Target, a PqqD family protein from Hyphomicrobiales: MDAVYRLGDEVSFEPVGEGAVILLLGSGQLYTCNESSLCFLRNLDGVRNVEDVAQRMAAEFEVEPATLAEDLPELIAELISEGIIVHAA

Starting binder, an antibody Fv: VH: QVQLVQSGAEVKKPGSSVKVSCKASGDRVEVHNYSWVRQAPGQGLEWMGGISLTSGRKNYAPKFQDTVTITADKSTNTVYMEMRSLRSEDTAVYYCASDGLFIRPLQDNDPWGQGTLVTVSS VL: QSALTQPASVSGSPGQSITISCTGTSSEIGDNNEVSWYQQHPGKAPKLMIFDVSNRASGVSNRFSGSKSGNTASLTISGLQVEDEADYYCSSSDRNQRIEVFGGGTKLTVL

Predicted starting complex, target first:
């Protein structure tokens, strides 16, 4: 919850429908993501820690607080594993 | 790509238990979520429960909460479903499947295992 | 009720279009976009066709499309072909309760 993340270098995303398309420019790899993932990515600025991002998500996105707390570690693991986000210093 | 390979068919007596395995191999299998779904002969698909390999968290359909235990071994990327107190109506094909991820590569699919037939008869 | 409602069967002729409906509650379908469709041929595992209401899974023909209106999701198959004859299931994932529910299934017959 204290960790700070940022979008990886050369990563972009574009909202499409309820979610987004994510592009890694270096590899050309494309992903789709759901509504909660888009909300997380929109609130990621490289300065907010995970707890701050979660508070902003709860205010913006219609998600139960308990579900959000359970989902974020798994979402972060997926995003890290694909190189979409990285640890910030 | 992810592949799911399940253990072989089993024949069981009423009142006994069964443990079916599902070994995941492929890219990033350690961050996937996995579900167990059963299908009795001539019947539809029935979700039993799931497990996150990342967090170890489990959820069960209420119908199965008292008789099913889902576990995982992260060192082998293997998911297990154990069902206790088997009845003849538990005769079904049991599938493991990767749950929908939060993100999906455009070329990826959510794979299903080949299915494991469990026959419960006296 | 605990299952999404689908018609038991639907039929069509080659070249025609058919639609399979999937009805649930507002929490299952109306306010939830985690709705998927699976195709199952006899003796085989289900195959994901559509996810998130309308997105085709990798390798799925553009003859398959998904949509929803209110509490009903729909799978439409255009240009019907004999190999489309199969059972079709919808599903809904509820991340708040961390459960998944399937529809009862629809047998598609191609005449």
């Amino acid at each position: 919850m204290d960790a700070v993340y940022r979008l990886g270098d050369e990563v972009s995303f574009e909202p499409v429908g309820e979610g987004a398309v994510i592009l890694l420019l270096g590899s050309g790899q494309l992903y789709t993501c759901n509504e909660s993932s888009l909300c997380f990515l929109r609130n990621l600025d490289g300065v907010r820690n995970v707890e701050d991002v979660a508070q902003r998500m709860a205010a913006e996105f219609e998600v139960e607080p308990a579900t959000l707390a359970e989902d974020l570690p798994e979402l972060i693991a997926e995003l890290i594993s694909e190189g979409i986000i990285v640890h910030a210093a | 790509q992810v592949q799911l390979v399940q253990s072989g068919a089993e024949v069981k007596k009423p009142g006994s238990s069964v443990k079916v395995s599902c070994k995941a191999s492929g890219d990033r299998v350690e961050v996937h979520n996995y579900s167990w779904v059963r299908q009795a002969p001539g019947q539809g698909l029935e979700w039993m429960g799931g497990i996150s390999l990342t967090s170890g968290r489990k959820n069960y359909a209420p119908k199965f909460q008292d008789t099913v235990t889902i576990t995982a071994d992260k060192s082998t990327n293997t998911v297990y479903m154990e069902m206790r107190s088997l009845r003849s109506e538990d005769t079904a094909v049991y599938y493991c499947a990767s749950d929908g991820l939060f993100i999906r590569p455009l070329q990826d699919n959510d794979p299903w295992g080949q299915g494991t037939l469990v026959t419960v008869s006296s | 009720q605990s299952a999404l409602t689908q018609p038991a069967s639907v039929s069509g002729s080659p070249g025609q279009s058919i639609t399979i409906s999937c009805t649930g509650t507002s929490s299952e379908i109306g306010d939830n976009n985690e709705v998927s469709w699976y195709q199952q041929h006899p003796g085989k595992a289900p195959k994901l066709m559509i996810f998130d209401v309308s997105n085709r899974a990798s390798g799925v023909s553009n003859r398959f499309s998904g949509s929803k209106s209110g509490n009903t999701a729909s799978l439409t198959i255009s240009g019907l072909q004999v190999e489309d004859e199969a059972d079709y299931y919808c599903s809904s994932s509820d991340r708040n309760q961390r459960i998944e529910v399937f529809g009862g299934g629809t047998k598609l017959t191609v005449l």

The site combines an acidic helical stretch of the target, from E70 to E82, with a strand around L30 to C33 and the adjoining loop residue N34. Binder residues are marked HC (heavy chain) or LC (light chain) and numbered sequentially along each chain; unmarked residues belong to the target. All structures and outcomes here are computed by comparing modelled interfaces, not measured. Each trial modifies the working design, the best so far, which is initially the starting binder.

Suppose we claim that HC V31T/R104K impairs recognition of the target. True? No, predicted recognition stays steady, and the working design is unchanged. In CDR-H1, threonine keeps valine's contact with A77 but loses S81. In CDR-H3, HC 104 bonds to T32 backbone to backbone, which lysine does just as arginine did.

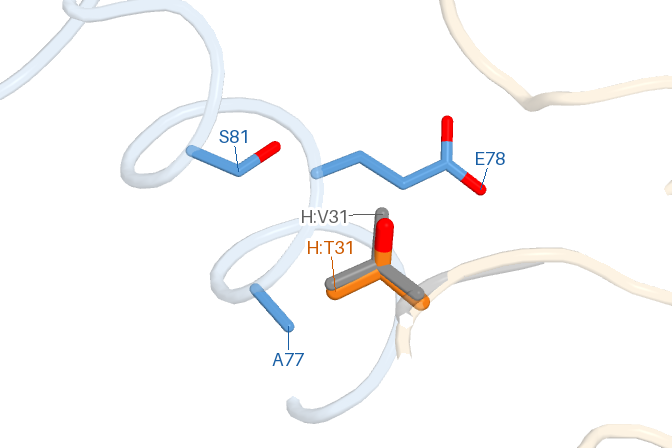
HC V31T beside target A77, E78 and S81, with the old side chain gray, the new one orange and the target's residues blue. Each close-up shows one of several predicted models, with close polar atoms joined by dashes; a bond that most other predictions lack is treated as absent in the text.

What is the verdict on HC S55P/R57N? Strongly detrimental in the prediction, so the pair is dropped. In CDR-H2, the serine hydrogen-bonded to E74 and the arginine to the backbone of E70. The variant cannot be placed reliably on the target. Losing a hydroxyl and a positive charge beside an acidic helix is a plausible cause, as is proline's constraint on the loop.

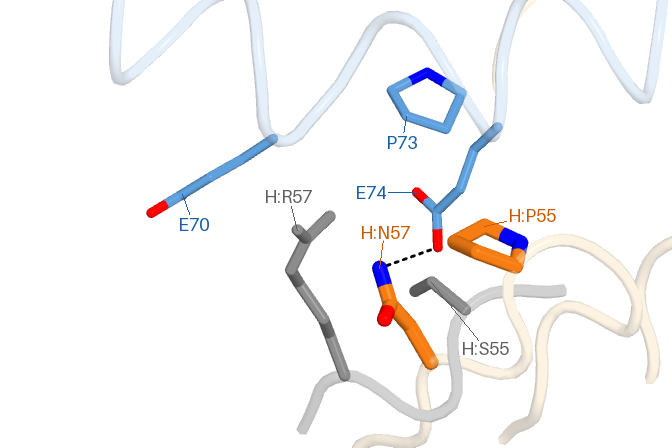
HC S55P/R57N with target E70, P73 and E74.

After HC S52T/I103H, is the binder predicted to bind more or less avidly? Far less, it seems, and neither substitution is kept. HC S52 hydrogen-bonded to E74, while HC I103 nestled against C33, E78, L79 and E82. The model finds no convincing arrangement for the variant. A polar ring may fit poorly in that partly hydrophobic spot, though the threonine could also contribute.

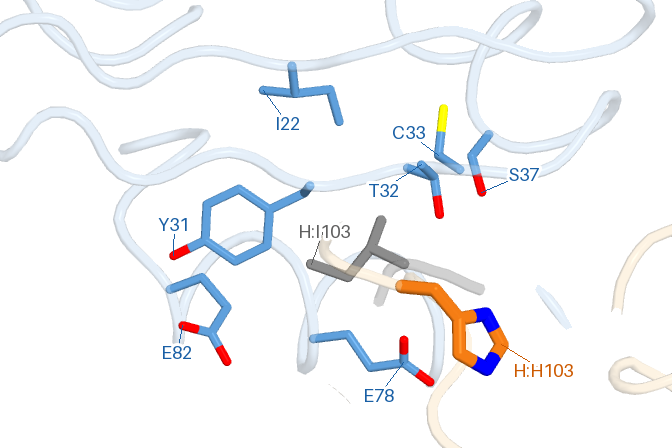
HC I103H, laid onto the earlier design's pose, with target Y31, C33, E78 and E82.

Is HC V31H/F102K deleterious to binding? Yes, according to the model, and it is set aside. The phenylalanine in CDR-H3 lay across D71, E74, L75 and E78; lysine retains only the L75 and E78 contacts. Histidine at HC 31 touches S81 but not A77. Lysine forms no salt bridge despite the surrounding acids, which suggests that a broad ring serves HC 102 better than a charge.

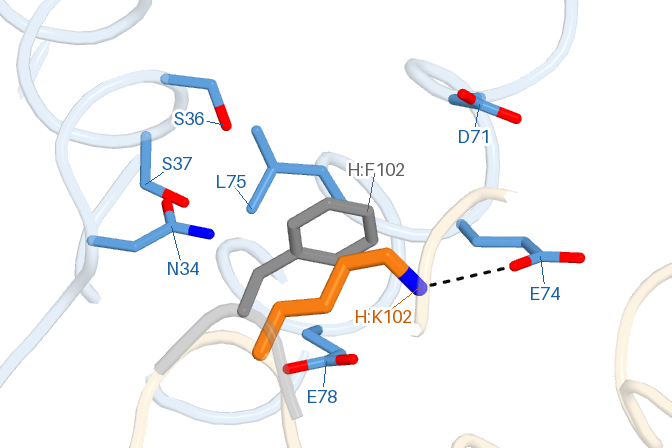
HC F102K with target D71, E74, L75 and E78.

HC S52A/I103N would impair recognition: true or false? True, and severely so in the prediction, so the working design stands. Alanine removes the hydroxyl that bonded to E74, and asparagine puts a polar amide where isoleucine met C33 and L79. Again no dependable complex emerges, and with the same two positions changed, their effects remain entangled.

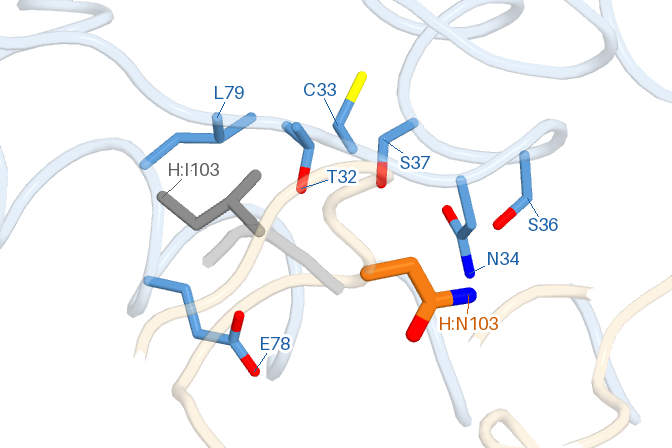
HC I103N, laid onto the earlier design's pose, with target C33, E78 and L79.

And the verdict on HC V31W/P105A? Predicted to be neutral, and not adopted. Tryptophan adds E78 to valine's contacts with A77 and S81, and alanine rests on Y31 as proline did. HC R28 gains a salt bridge to E78, while HC F102 loses its backbone bond to that residue. HC 31 appears to have room for a large side chain without clearly profiting from one.

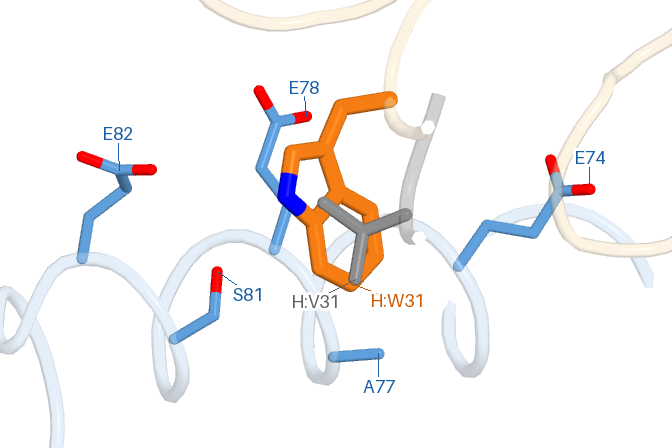
HC V31W with target A77, E78 and S81.

With HC R28L/LC R95V, does binding become more or less avid? Less avid, the model suggests, so both arginines stay. HC R28 in CDR-H1 formed a salt bridge with E82 and hydrogen-bonded to the backbone of S81, whereas leucine merely leans on E82. LC R95 in CDR-L3 only grazed N34, and valine makes no lasting contact. The lost polar bonds at HC 28 are the likelier cause.

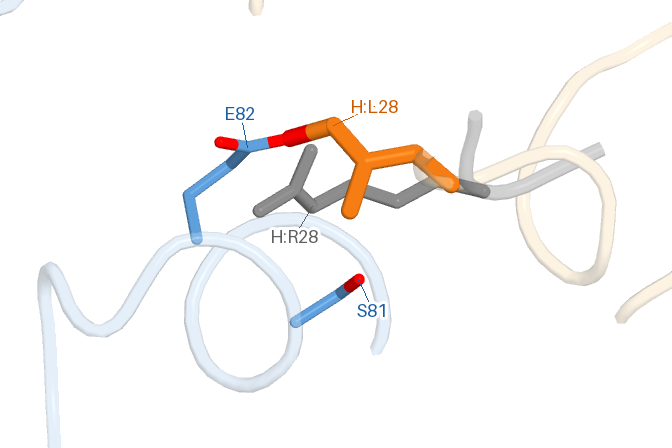
HC R28L with target S81 and E82.

Does HC R57V/R104N harm binding? Yes, it is predicted to be deleterious and is discarded. Valine gives up the bond to E70's backbone, and LC R98 loses its salt bridge to D71. Asparagine at HC 104 preserves the backbone bond to T32. That points toward HC 57, although both substitutions remove positive charge facing an acidic target.

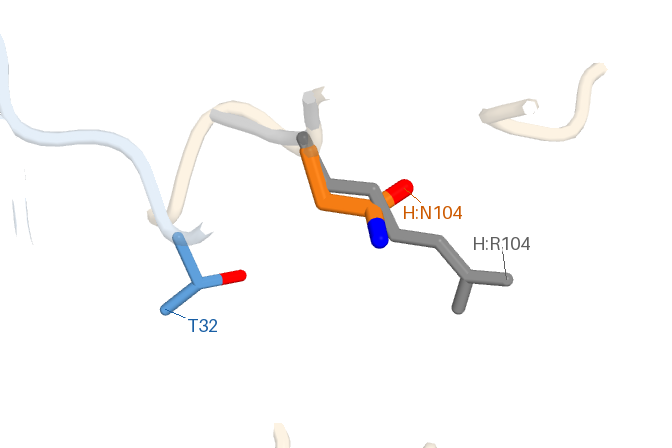
HC R104N with target T32.

Would it be true to say that HC S52N/R104K impairs recognition? No, predicted recognition improves, and this becomes the working design. Asparagine packs against E74 where serine hydrogen-bonded to it, and lysine keeps the backbone bond to T32. CDR-H1 contacts shift, with HC E30 and HC H32 meeting the helix in place of HC V31. HC R104K appeared earlier in a neutral pair, hinting that the asparagine matters more, but the contacts offer no clear explanation.

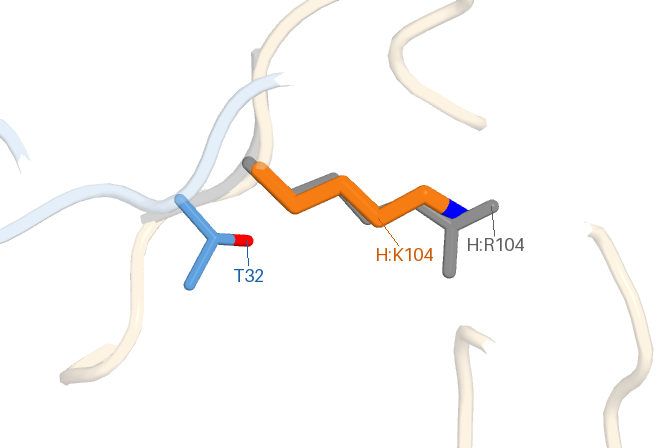
HC R104K with target T32.

What should we make of HC L101I/LC R95T? It is neutral in the model and is not carried forward. HC 101 bonds to E78 through its backbone, which either side chain allows. At LC 95, arginine's packing on N34 fades to a faint touch. CDR-H1 swaps back to contact through HC V31, so its two arrangements may be similarly useful.

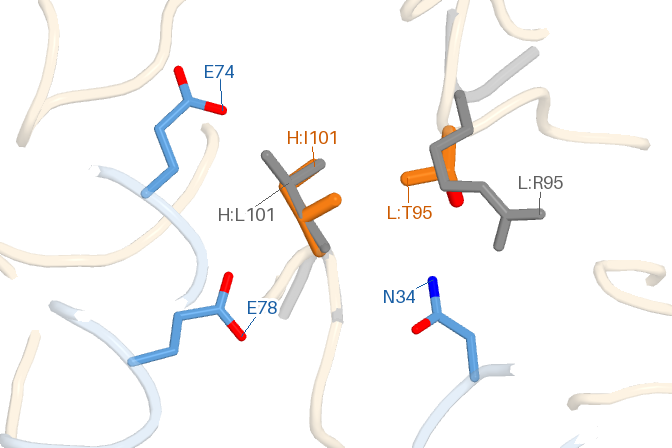
HC L101I/LC R95T with target N34, E74 and E78.

After HC T54N/LC R98E, is binding more or less avid? Much less avid, by prediction, and the pair is rejected. Threonine in CDR-H2 sat against P73, E74 and A77, whereas asparagine only brushes P73 and A77. LC R98 in CDR-L3 formed salt bridges with D71 and E74, and glutamate loses both. Placing a negative charge near those acids probably accounts for much of the drop.

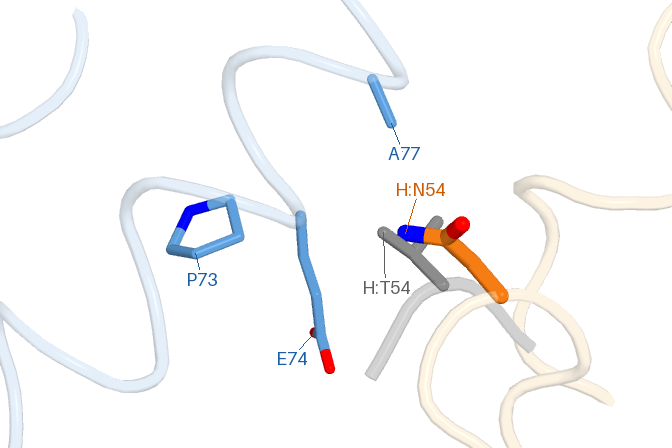
HC T54N with target P73, E74 and A77.

Is HC R57H/LC F51S deleterious? Yes, predicted binding weakens, so the working design stays. Here HC R57 forms salt bridges with E70, D71 and E74, and the shorter, mostly uncharged histidine scarcely reaches E70 and E74. The framework residue LC F51 only skimmed T32, but HC L106 also loses its packing on Y31 and T32. Both lost charge pairing and looser strand contact may contribute.

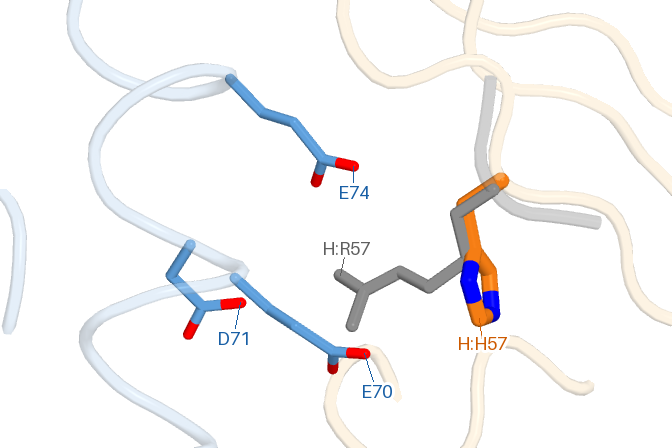
HC R57H with target E70, D71 and E74.

HC H32Q/T54V would impair recognition. Is that so? No, modelled recognition holds level, and the pair is not taken up. Glutamine abandons histidine's contacts with A77, E78 and S81, while HC V31 returns to A77 and S81, perhaps compensating. Valine, similar in shape to threonine, keeps E74 and A77 but loses P73, so the hydroxyl at HC 54 seems dispensable.

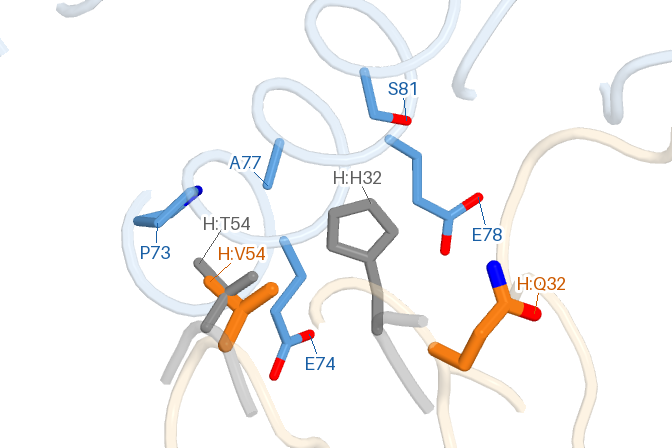
HC H32Q/T54V with target P73, E74, A77, E78 and S81.

What is the verdict on HC T54V/G100Y? Beneficial in the prediction, and both substitutions enter the working design. Glycine in CDR-H3 hardly met E78; tyrosine packs against E78 and E82 and hydrogen-bonds to S81 and E82. HC R28 also regains its hold on S81. Valine now touches only A77 and was just seen in a neutral pair, so the tyrosine, with its ring and hydroxyl, is the likelier source of the gain.

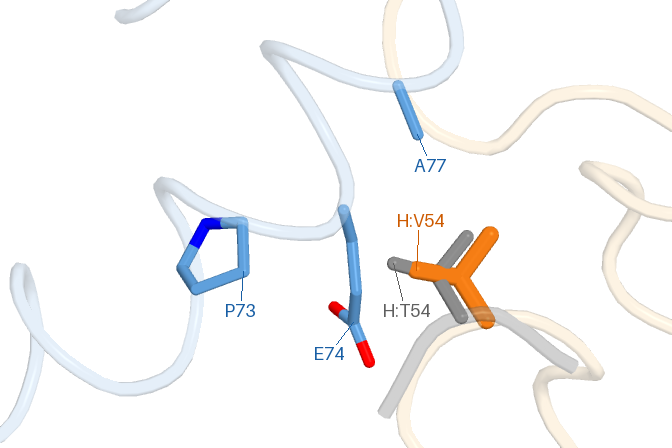
HC T54V with target P73, E74 and A77.

Does HC F102T/LC R98I make binding more or less avid? Far less avid, the model indicates, and it is dropped. Threonine gains a hydrogen bond to E78 but gives up phenylalanine's packing on D71, E74 and E78, along with a backbone bond to N34. Isoleucine cannot replace arginine's salt bridges to D71 and E74, and HC R57 lets go of E70. The acidic patch loses much of its cover at once, which probably explains the size of the fall.

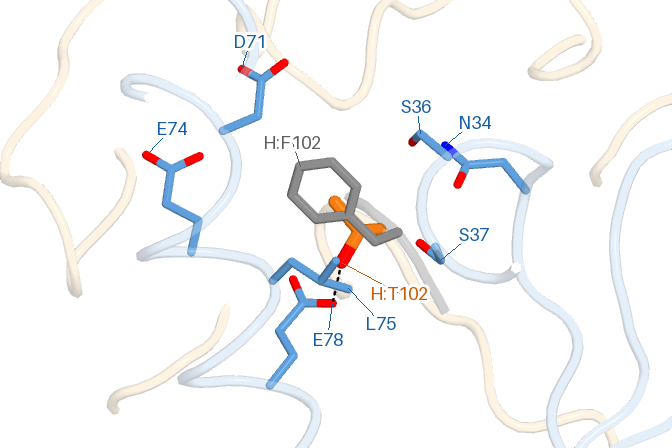
HC F102T with target D71, E74, L75 and E78.

Is HC I103W/L106V detrimental to binding? Yes, strongly so as modelled, and neither is retained. Tryptophan extends isoleucine's contacts with Y31 and E78 to C33, L79, E82 and I84, but the backbone bond to E78 disappears and HC R28 loses its packing on S81 and E82. Valine keeps the backbone bond to L30 but no longer reaches T32. The bulky ring may be displacing its neighbours, so touching more of the target need not mean a better fit.

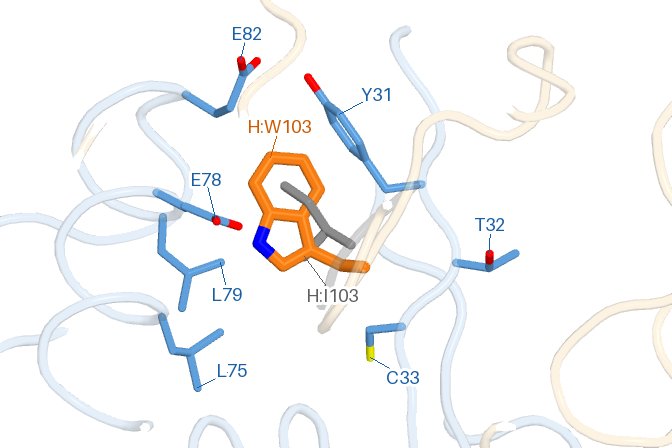
HC I103W with target Y31, C33, E78, L79 and E82.

Is it true that HC I103N/P105F impairs recognition? True, with a large predicted loss, so the working design is unchanged. Isoleucine and proline both rested on Y31, and the variant yields no trustworthy complex. Every replacement at HC 103, whether polar or bulky, has accompanied a steep drop, although none was tried alone.

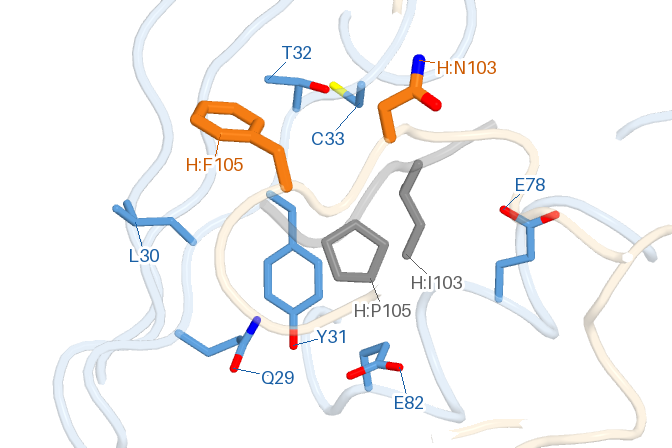
HC I103N/P105F, laid onto the earlier design's pose, with target Y31, T32, C33 and E78.

The best design overall carries HC S52N/T54V/G100Y/R104K. It is predicted to bind far better than the starting binder, with a confidently modelled interface.

Final sequence: VH: QVQLVQSGAEVKKPGSSVKVSCKASGDRVEVHNYSWVRQAPGQGLEWMGGINLVSGRKNYAPKFQDTVTITADKSTNTVYMEMRSLRSEDTAVYYCASDYLFIKPLQDNDPWGQGTLVTVSS VL: QSALTQPASVSGSPGQSITISCTGTSSEIGDNNEVSWYQQHPGKAPKLMIFDVSNRASGVSNRFSGSKSGNTASLTISGLQVEDEADYYCSSSDRNQRIEVFGGGTKLTVL

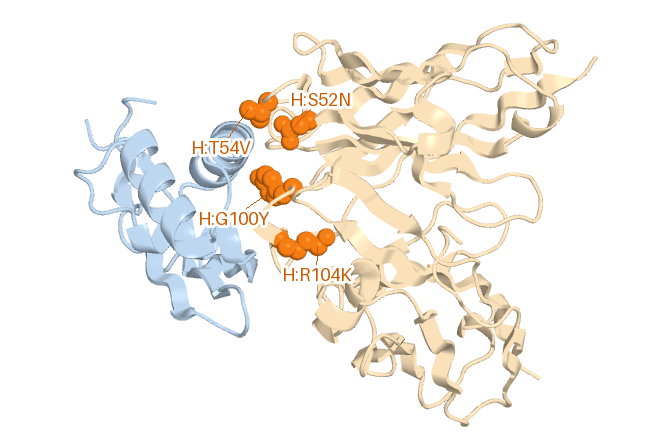
The whole final complex, with the target pale blue, the binder pale orange and the side chains that differ from the start as orange spheres.

For this target, the predictions favor long, positively charged side chains at both ends of the acidic stretch: HC R57 and LC R98 toward E70, D71 and E74, and HC R28 toward E82. Between them, they favor aromatic rings, with HC F102 across D71, E74, L75 and E78, and HC Y100 both packing and hydrogen-bonding near S81 and E82. HC 103 appears to want a medium-sized hydrophobic residue such as isoleucine. In CDR-H2, the best design has asparagine at HC 52 and serine at HC 55 against E74, with a compact valine at HC 54 on A77.

CDR-H3 also holds the target through backbone bonds, from HC 101 to 103 onto E78 and from HC 104 and 106 onto the strand. Conservative changes at HC 101 and 104 look tolerable, as do varied side chains at HC 31. The predictions argue against removing or reversing the charges that face the acidic helix, replacing the ring at HC 102, or putting a polar or oversized residue at HC 103. Since all substitutions came in pairs, these preferences for individual positions remain inferences.